Engineer: What surface does this antibody Fv cover on its target, a bacterial rhodanese domain-containing protein?

The target sequence is: MEFEITVIEAFERMQKSEELQLLDLRPAQDFQKKSIPGFVNLPMSELSAELGQLGGKKTTLLLCEDGSKSHQARVLLEACGYPSLVIRGGMKDWEGIIEPALGDI

The starting Fv is: VH: EVQLQQSGPELEKPGASVKISCMASGYTSTKVLYNWVKQSNGKSLEWIGNIYTGNDNIRYNQKFKDKATLTVDKSSSTAYMQLKSLTSEDSAVYYCARMDFDGENGDPMEYWGQGTSVTVSS VL: DIVMTQSPATLSVTPGDRVSLSCRASQSVGLDLHWYQQKSHESPRLLIKYASQSVIPSRFSGSGSGSDFTLSINSVEPEDVGVYYCQNLGRTPYTFGSGTKLEIK

A model of the two together, with the target as the first chain:
């Protein structure tokens, strides 16, 4: 089974109105500077304390800066019964791949 | 620092049950993941299962689902594993390993108990 | 179950050598792989998490992704004697490799 997806795959699933939970694990200050519409900030440092706000059966997409922290979060979420996927490359890949495809510059 | 102290060695007869404890001390989070691992012949490591103390969710290796039962006592910060219907194949060292999720920047920290030897007479 | 294959089974080295230990997964585990060291009569000890994240700054480093992973020791010391295990964290059961025993000549 897959445990990560690309930013392209994540974007496509988000466009399909799929029932997803979109979590941004970056620190709050990074989220406040720049965030992807639809993502909710739940910093990695707060994740274990705040798991109760997640929907039980929705697939959670996990975003961090470069994808590395999201693998740690996935282990926790799966152990808690929350299906989850790592967004490969995190915010860096989103900025490098998705944002140019959406804009004309 | 978190330390895990497991219960002492067990010598049992075939068909018996044993309950191994794993008590956490030091600064401890209340929401942690306890894993249990079997080591046979001082070599082979097998993951048995885990239990998350935040919502009591339990996952088993299918191989062990009818052998092991995982529980926690949150008030004493103690995890337990019960092994039932013991056979000589259950003779091994059993470890608890605990992952805390409240490290710096949310980095998980992993701690291991000293192991519990279980010997089942033939 | 994902089978984790480690090679070599035993590695005999001279102090100061740079060595590499191999771990291959039968199916992709992404970055969800840990490396452990177990010294005689001790519990396993986590060295590397998520393929490449060192737990303590040290002579140990990890690399690889997907199904092929390497643990490197840049200058072996006598205290490094022990057995090294990789573990799949990609999906349950979280299987271990059979280990590589490191010996000093």

Analyst: Mostly a helical face. VH covers a largely hydrophobic patch around Leu51, Leu76, Ala79 and Cys80, while VL meets the more polar His71, Gln72 and Arg74. Numbering runs sequentially along each chain, and residues without a VH or VL label belong to the target. All structures and binding effects here are computed estimates, untested by experiment.

Engineer: Each step is compared with the parent, the best design so far. Is VH K31N likely to harm binding?

Analyst: No, it is likely beneficial, and it joins the parent. In CDR-H1, VH Asn31 hydrogen-bonds to the Ala49 backbone just as the lysine does, so that bond needs neither length nor charge. VH Asn105 gains a backbone hydrogen bond to Lys69, and VL Tyr50 leaves Val75. The contacts don't clearly explain the gain.

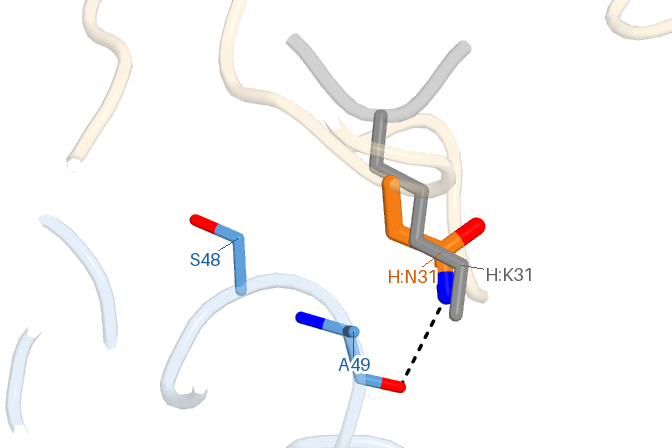
VH K31N beside target Ser48 and Ala49, with the old side chain gray, the new one orange and target residues blue. Here and below, any dashes link polar atoms that lie close in one sampled model; the text counts only contacts that most of the models share.

Engineer: Would VH V32I with VL L89R make a stronger or weaker candidate?

Analyst: Much weaker, the prediction suggests. In the parent, VH Val32 only grazes Ser48, while the backbone of VL Leu89, in CDR-L3, hydrogen-bonds to Arg74. The variant has no reliably modeled placement. A positive charge near Arg74 could be repulsive, but either substitution might be responsible.

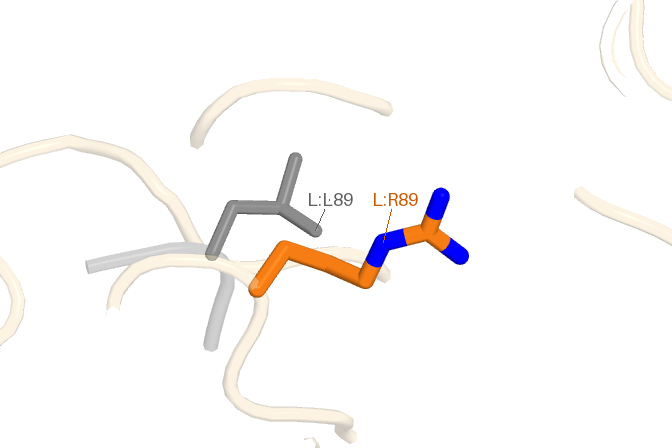
VL L89R, with no target residue near enough to draw.

Engineer: Is binding impaired by VH N105D with VL P93G?

Analyst: Not at all; predicted binding is greatly enhanced, and both carry forward. VH Asp105, in CDR-H3, gives up the backbone bond to Lys69 and just brushes Gln72. VL position 93 has no consistent contact as proline or glycine. The Fv shifts, however: VH Phe101 gains a backbone bond to Ser48 as VH Tyr52 loses its bond there, VH Asn55 settles against Cys80, and VL Ile2 reaches Phe3. A more flexible CDR-L3 might allow this reseating, though neither substitution is isolated.

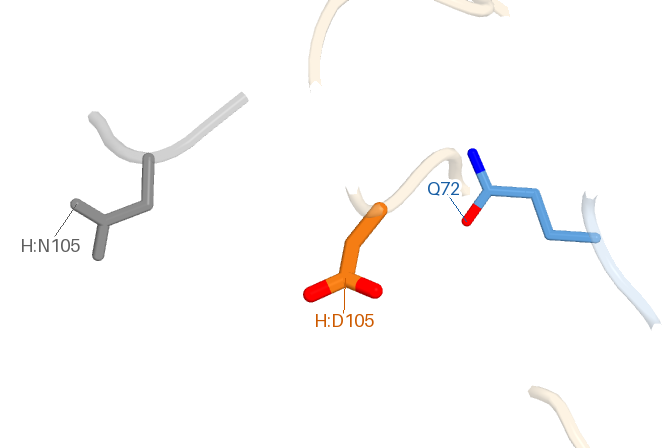
VH N105D near target Gln72, with the old binder overlaid on the new pose.

Engineer: Is VL L31V likely to be harmful?

Analyst: Yes, likely harmful, so the parent stays. VL Leu31, in CDR-L1, rests against Ser68 and His71 and makes a backbone hydrogen bond to His71. Valine touches both but loses the bond, and VL Asp32 moves from Phe3 to His71. A shorter side chain that branches next to the backbone may seat this loop less well.

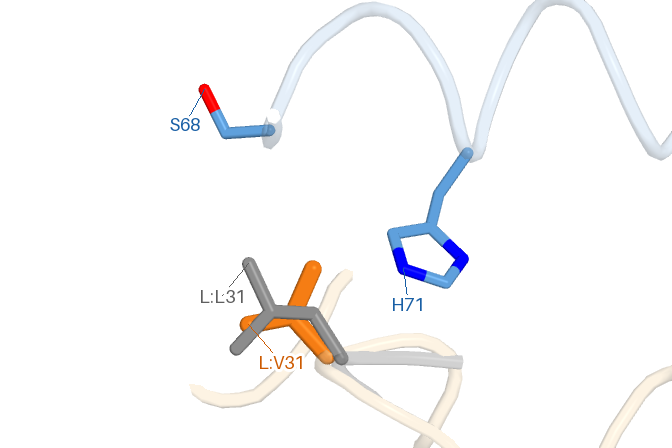
VL L31V with target Ser68 and His71.

Engineer: Would VH Y52S with VL Y50P be stronger or weaker?

Analyst: Far weaker, it seems from the model. VH Tyr52, in CDR-H2, lies across Leu51, Leu76 and Cys80, whereas serine only skims Ala79 and Cys80. VL Tyr50 lies against His71 and Gln72, and proline makes no lasting contact. Uncovering the hydrophobic patch is a plausible cost, and proline may also distort CDR-L2.

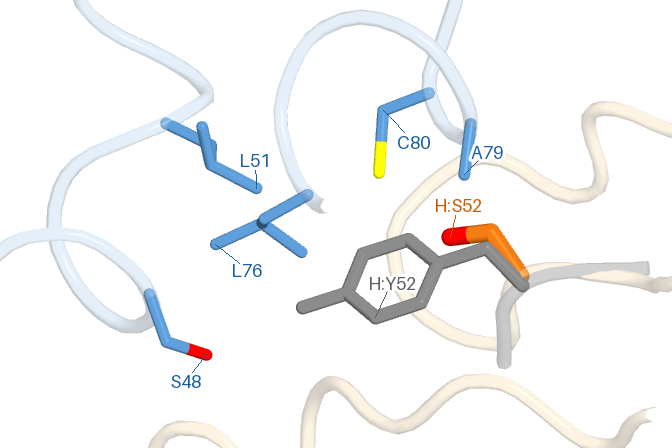
VH Y52S with target Ser48, Leu51, Leu76, Ala79 and Cys80.

Engineer: Does VL L89F/G90D impair binding?

Analyst: Yes, severely in the prediction. VL Phe89 keeps the leucine's backbone bond to Arg74 and its contact with Val75. VL Asp90 presses against Phe3, which glycine hardly reaches. Despite some new VH contacts, VL Ile2 loses Phe3 and VL Leu31 loses Ser68. A carboxylate is a poor partner for a nonpolar ring, and the added bulk at either position may displace neighbors.

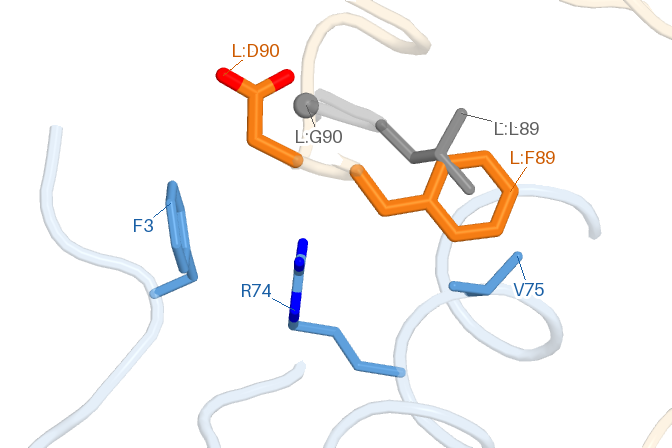
VL L89F/G90D with target Phe3, Arg74 and Val75.

Engineer: Is VH Y52W with VL D32I likely to hurt?

Analyst: Yes, likely very harmful. Tryptophan covers the same Leu51, Leu76 and Cys80 as tyrosine, although VH Asn55 loses its packing against Cys80. VL Asp32, in CDR-L1, touches Phe3 and forms a salt bridge with Arg74; isoleucine abandons both for His71. Leaving Arg74 without its counter-charge is my main suspect, but the larger ring could contribute.

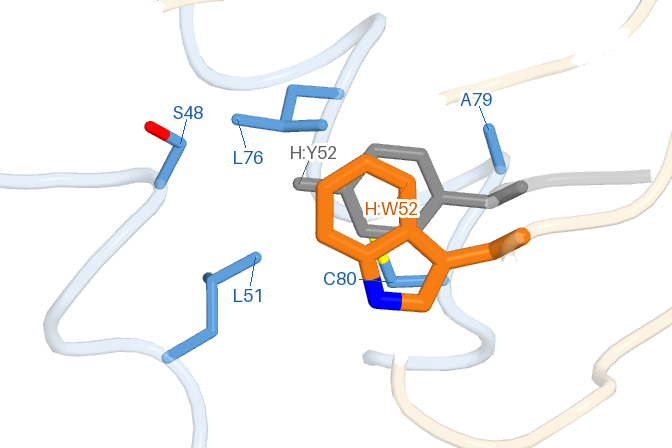
VH Y52W with target Ser48, Leu51, Leu76, Ala79 and Cys80.

Engineer: Would VL N88S/L89F be a stronger or weaker candidate?

Analyst: Weaker, the model suggests. VL Asn88 leans against Phe3, and the shorter serine holds no contact. VL Phe89 still meets Val75, but this time the backbone bond to Arg74 is gone. New contacts, including a hydrogen bond from VL Gln27 to Glu2, apparently don't compensate. Both phenylalanine variants fall behind, though each carries a second substitution.

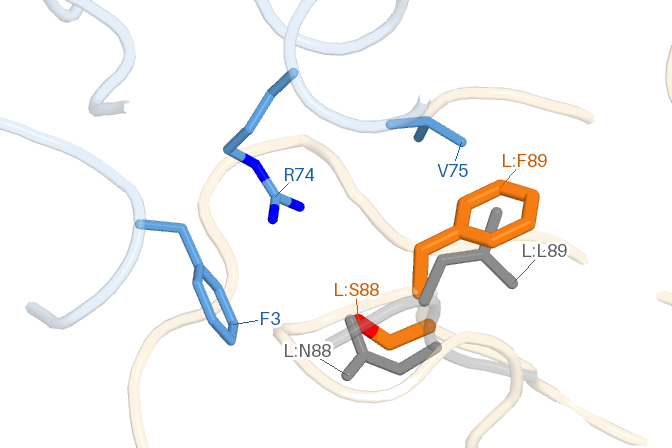
VL N88S/L89F with target Phe3, Arg74 and Val75.

Engineer: Is binding impaired by VH D105R with VL G30I?

Analyst: Yes, it is predicted to be badly impaired. VH Arg105 loses the aspartate's faint contact with Gln72. VL Ile30 fits against Phe3, Glu4 and His71, where glycine only grazes the latter two. Yet VL Asp32 and VL Asn88 lose Phe3, and VL Leu31 loses Ser68. The new side chain may gain contacts at its neighbors' expense, and the charge reversal in CDR-H3 may matter too.

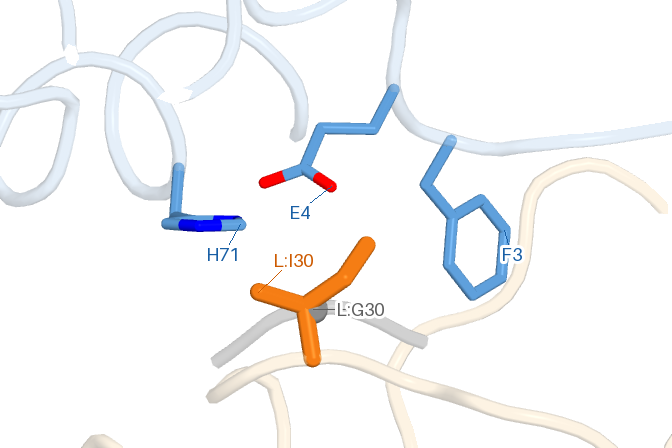
VL G30I with target Phe3, Glu4 and His71.

Engineer: Is VH N55I with VL V29L likely to be harmful?

Analyst: Yes, likely very harmful. VH Asn55, in CDR-H2, nestles against Cys80 and hydrogen-bonds to its backbone. Isoleucine has no polar group for that bond and contacts Leu51 and Tyr82 instead. VL position 29 touches Phe3 as either valine or leucine. The lost bond at the helix end is the more visible explanation, though it isn't isolated.

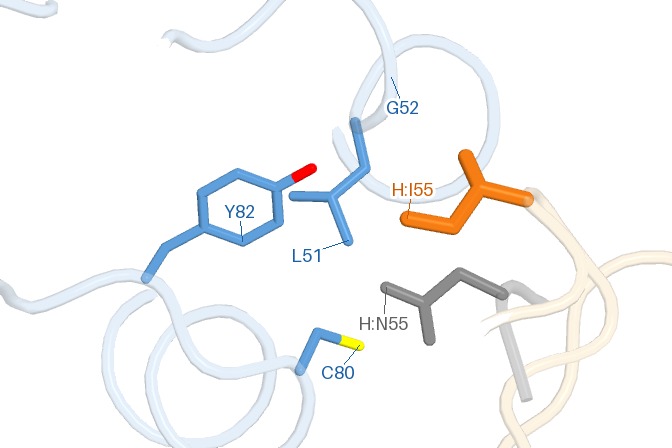
VH N55I with target Leu51, Gly52, Cys80 and Tyr82.

Engineer: Would VL L89V alone be stronger or weaker?

Analyst: Much weaker, by prediction. Valine still touches Val75, but the backbone bond to Arg74 disappears and the Fv shifts. VH Tyr52 comes off Leu76, and VH Asn55 loses its packing against Cys80. With just one substitution, this suggests that leucine's shape helps position both chains, and that being hydrophobic isn't enough.

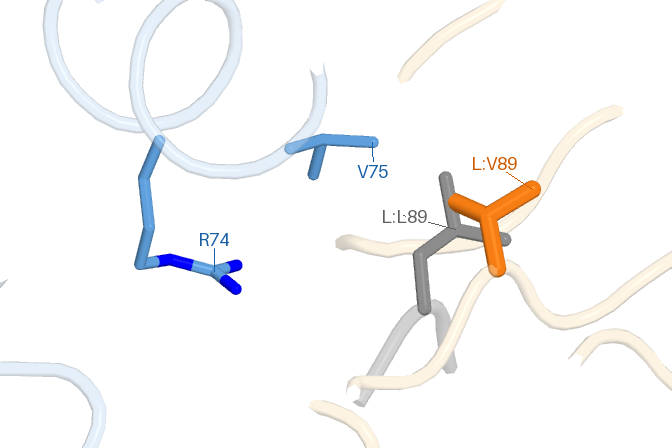
VL L89V with target Arg74 and Val75.

Engineer: Does VH R59S with VL Y50T impair binding?

Analyst: Not at all; predicted binding is enhanced, and this becomes the parent. In CDR-H2, VH Ser59 gives up the arginine's contacts with Glu78 and Ala79. VL Thr50 only brushes Ser68, His71 and Gln72, where tyrosine lies firmly against the last two. Meanwhile VH Pro108 meets Gln72 and VL Gln53 hydrogen-bonds to it, although VH Phe101 loses its bond to Ser48. Less bulk may let these neighbors approach Gln72, but the credit belongs to the pair.

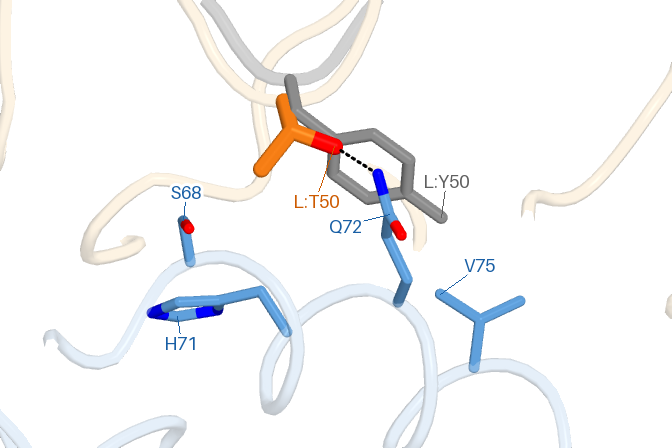
VL Y50T with target Ser68, His71, Gln72 and Val75.

Engineer: Is VL D32N/T50N likely to be harmful?

Analyst: Yes, likely very harmful. VL Asn50 skims the same residues as threonine. VL Asn32 is close to aspartate in shape but uncharged, so the Arg74 salt bridge vanishes, leaving only faint contact with Arg74 and Phe3. Together with the isoleucine variant, this points to a need for negative charge, though both have accompanying substitutions.

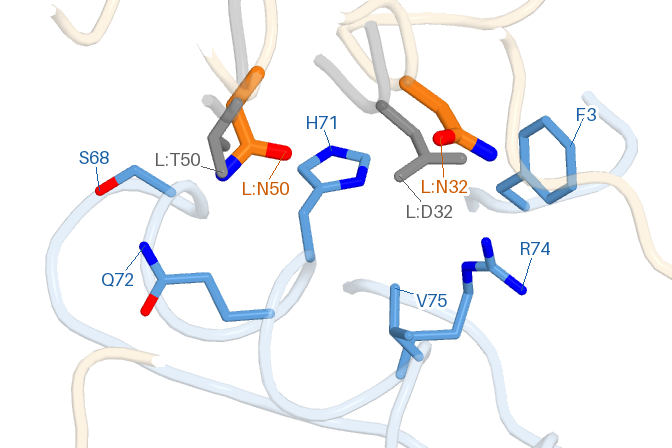
VL D32N/T50N with target Phe3, Ser68, His71, Gln72, Arg74 and Val75.

Engineer: Would VH G106P make a stronger or weaker candidate?

Analyst: Weaker, it seems from the model. In CDR-H3, glycine hardly touches Met44 and Ser45, while proline sits against Met44 and Gln72. VH Glu104 gains a hydrogen bond to Ser45, but VH Pro108 leaves Gln72, and VL Leu31 loses both its packing and its backbone bond with His71. Stiffening this loop may trade established contacts for less useful ones.

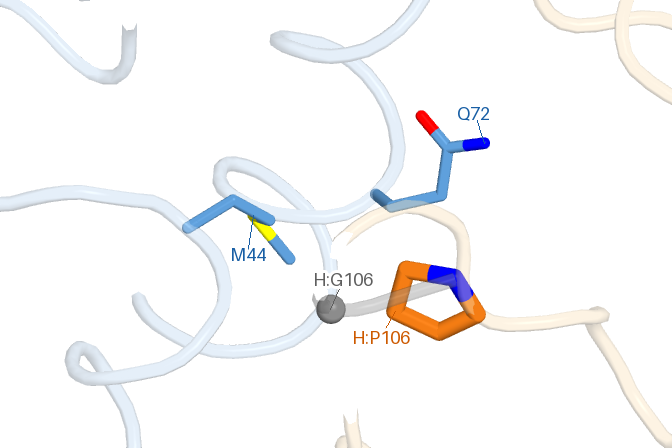
VH G106P with target Met44 and Gln72, the old binder overlaid on the new pose.

Engineer: Is binding impaired by VL G30L/L89Y?

Analyst: Yes, heavily in the prediction. In the parent, VL Gly30 lies lightly by Glu4 and His71, and VL Leu89 engages Arg74 and Val75. The variant finds no dependable pose, so its contacts can't be read. Crowding at either position is possible.

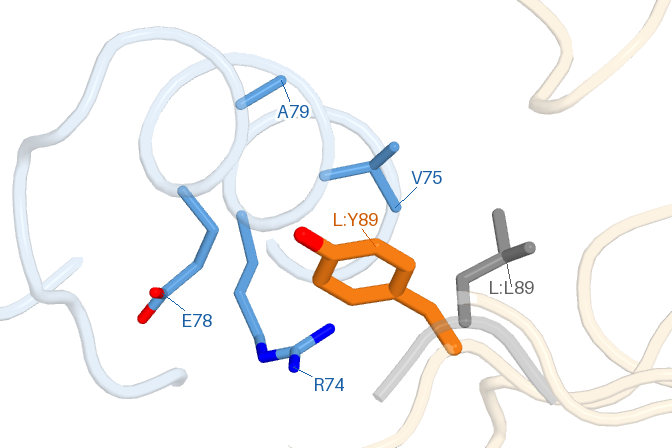
VL L89Y overlaid on the parent's pose, with target Arg74, Val75, Glu78 and Ala79.

Engineer: Which design comes out best overall?

Analyst: The one carrying VH K31N/R59S/N105D and VL Y50T/P93G. Its modeled interface is confident, and its predicted binding is far better than the starting Fv's.

Its sequence is: VH: EVQLQQSGPELEKPGASVKISCMASGYTSTNVLYNWVKQSNGKSLEWIGNIYTGNDNISYNQKFKDKATLTVDKSSSTAYMQLKSLTSEDSAVYYCARMDFDGEDGDPMEYWGQGTSVTVSS VL: DIVMTQSPATLSVTPGDRVSLSCRASQSVGLDLHWYQQKSHESPRLLIKTASQSVIPSRFSGSGSGSDFTLSINSVEPEDVGVYYCQNLGRTGYTFGSGTKLEIK

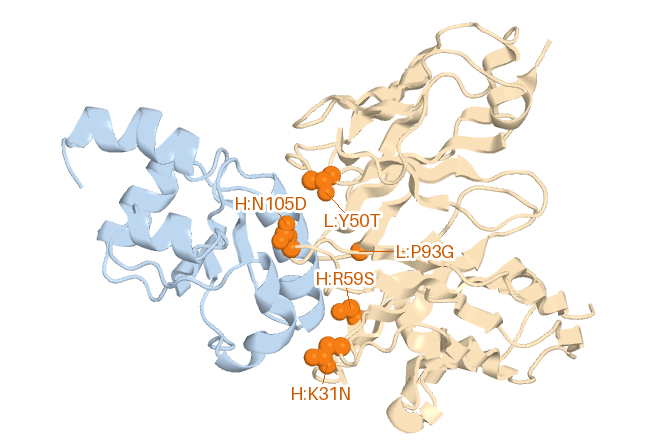
The final complex, with the target pale blue, the binder pale orange and side chains that differ from the start as orange spheres.

Engineer: So what does this target want from a binder?

Analyst: The predictions favor aromatic cover for the hydrophobic patch, with VH Tyr52 over Leu51, Leu76 and Cys80, and VH Phe101 against Leu76. At the helix end, they favor amides, VH Asn55 and VH Asn57, bonding to the Cys80 and Ala79 backbone.

On VL, they favor complementary charges, with VL Asp32 at Arg74 and VL Arg91 at Glu78. Leucine suits VL positions 31 and 89, where the backbone bonds to His71 and Arg74 and valine alone does worse. Phe3 is surrounded by VL Ile2, VL Val29, VL Asp32 and VL Asn88. Smaller polar residues at VH 59 and VL 50 are favored as a pair, as are VH Asp105 and VL Gly93.

The models argue against removing the charge at VL 32, replacing VL Leu89, or enlarging VL Gly30, VL Gly90 or VH Gly106, though much of that evidence comes from paired substitutions. A new contact often brings no predicted gain when neighboring residues lose theirs.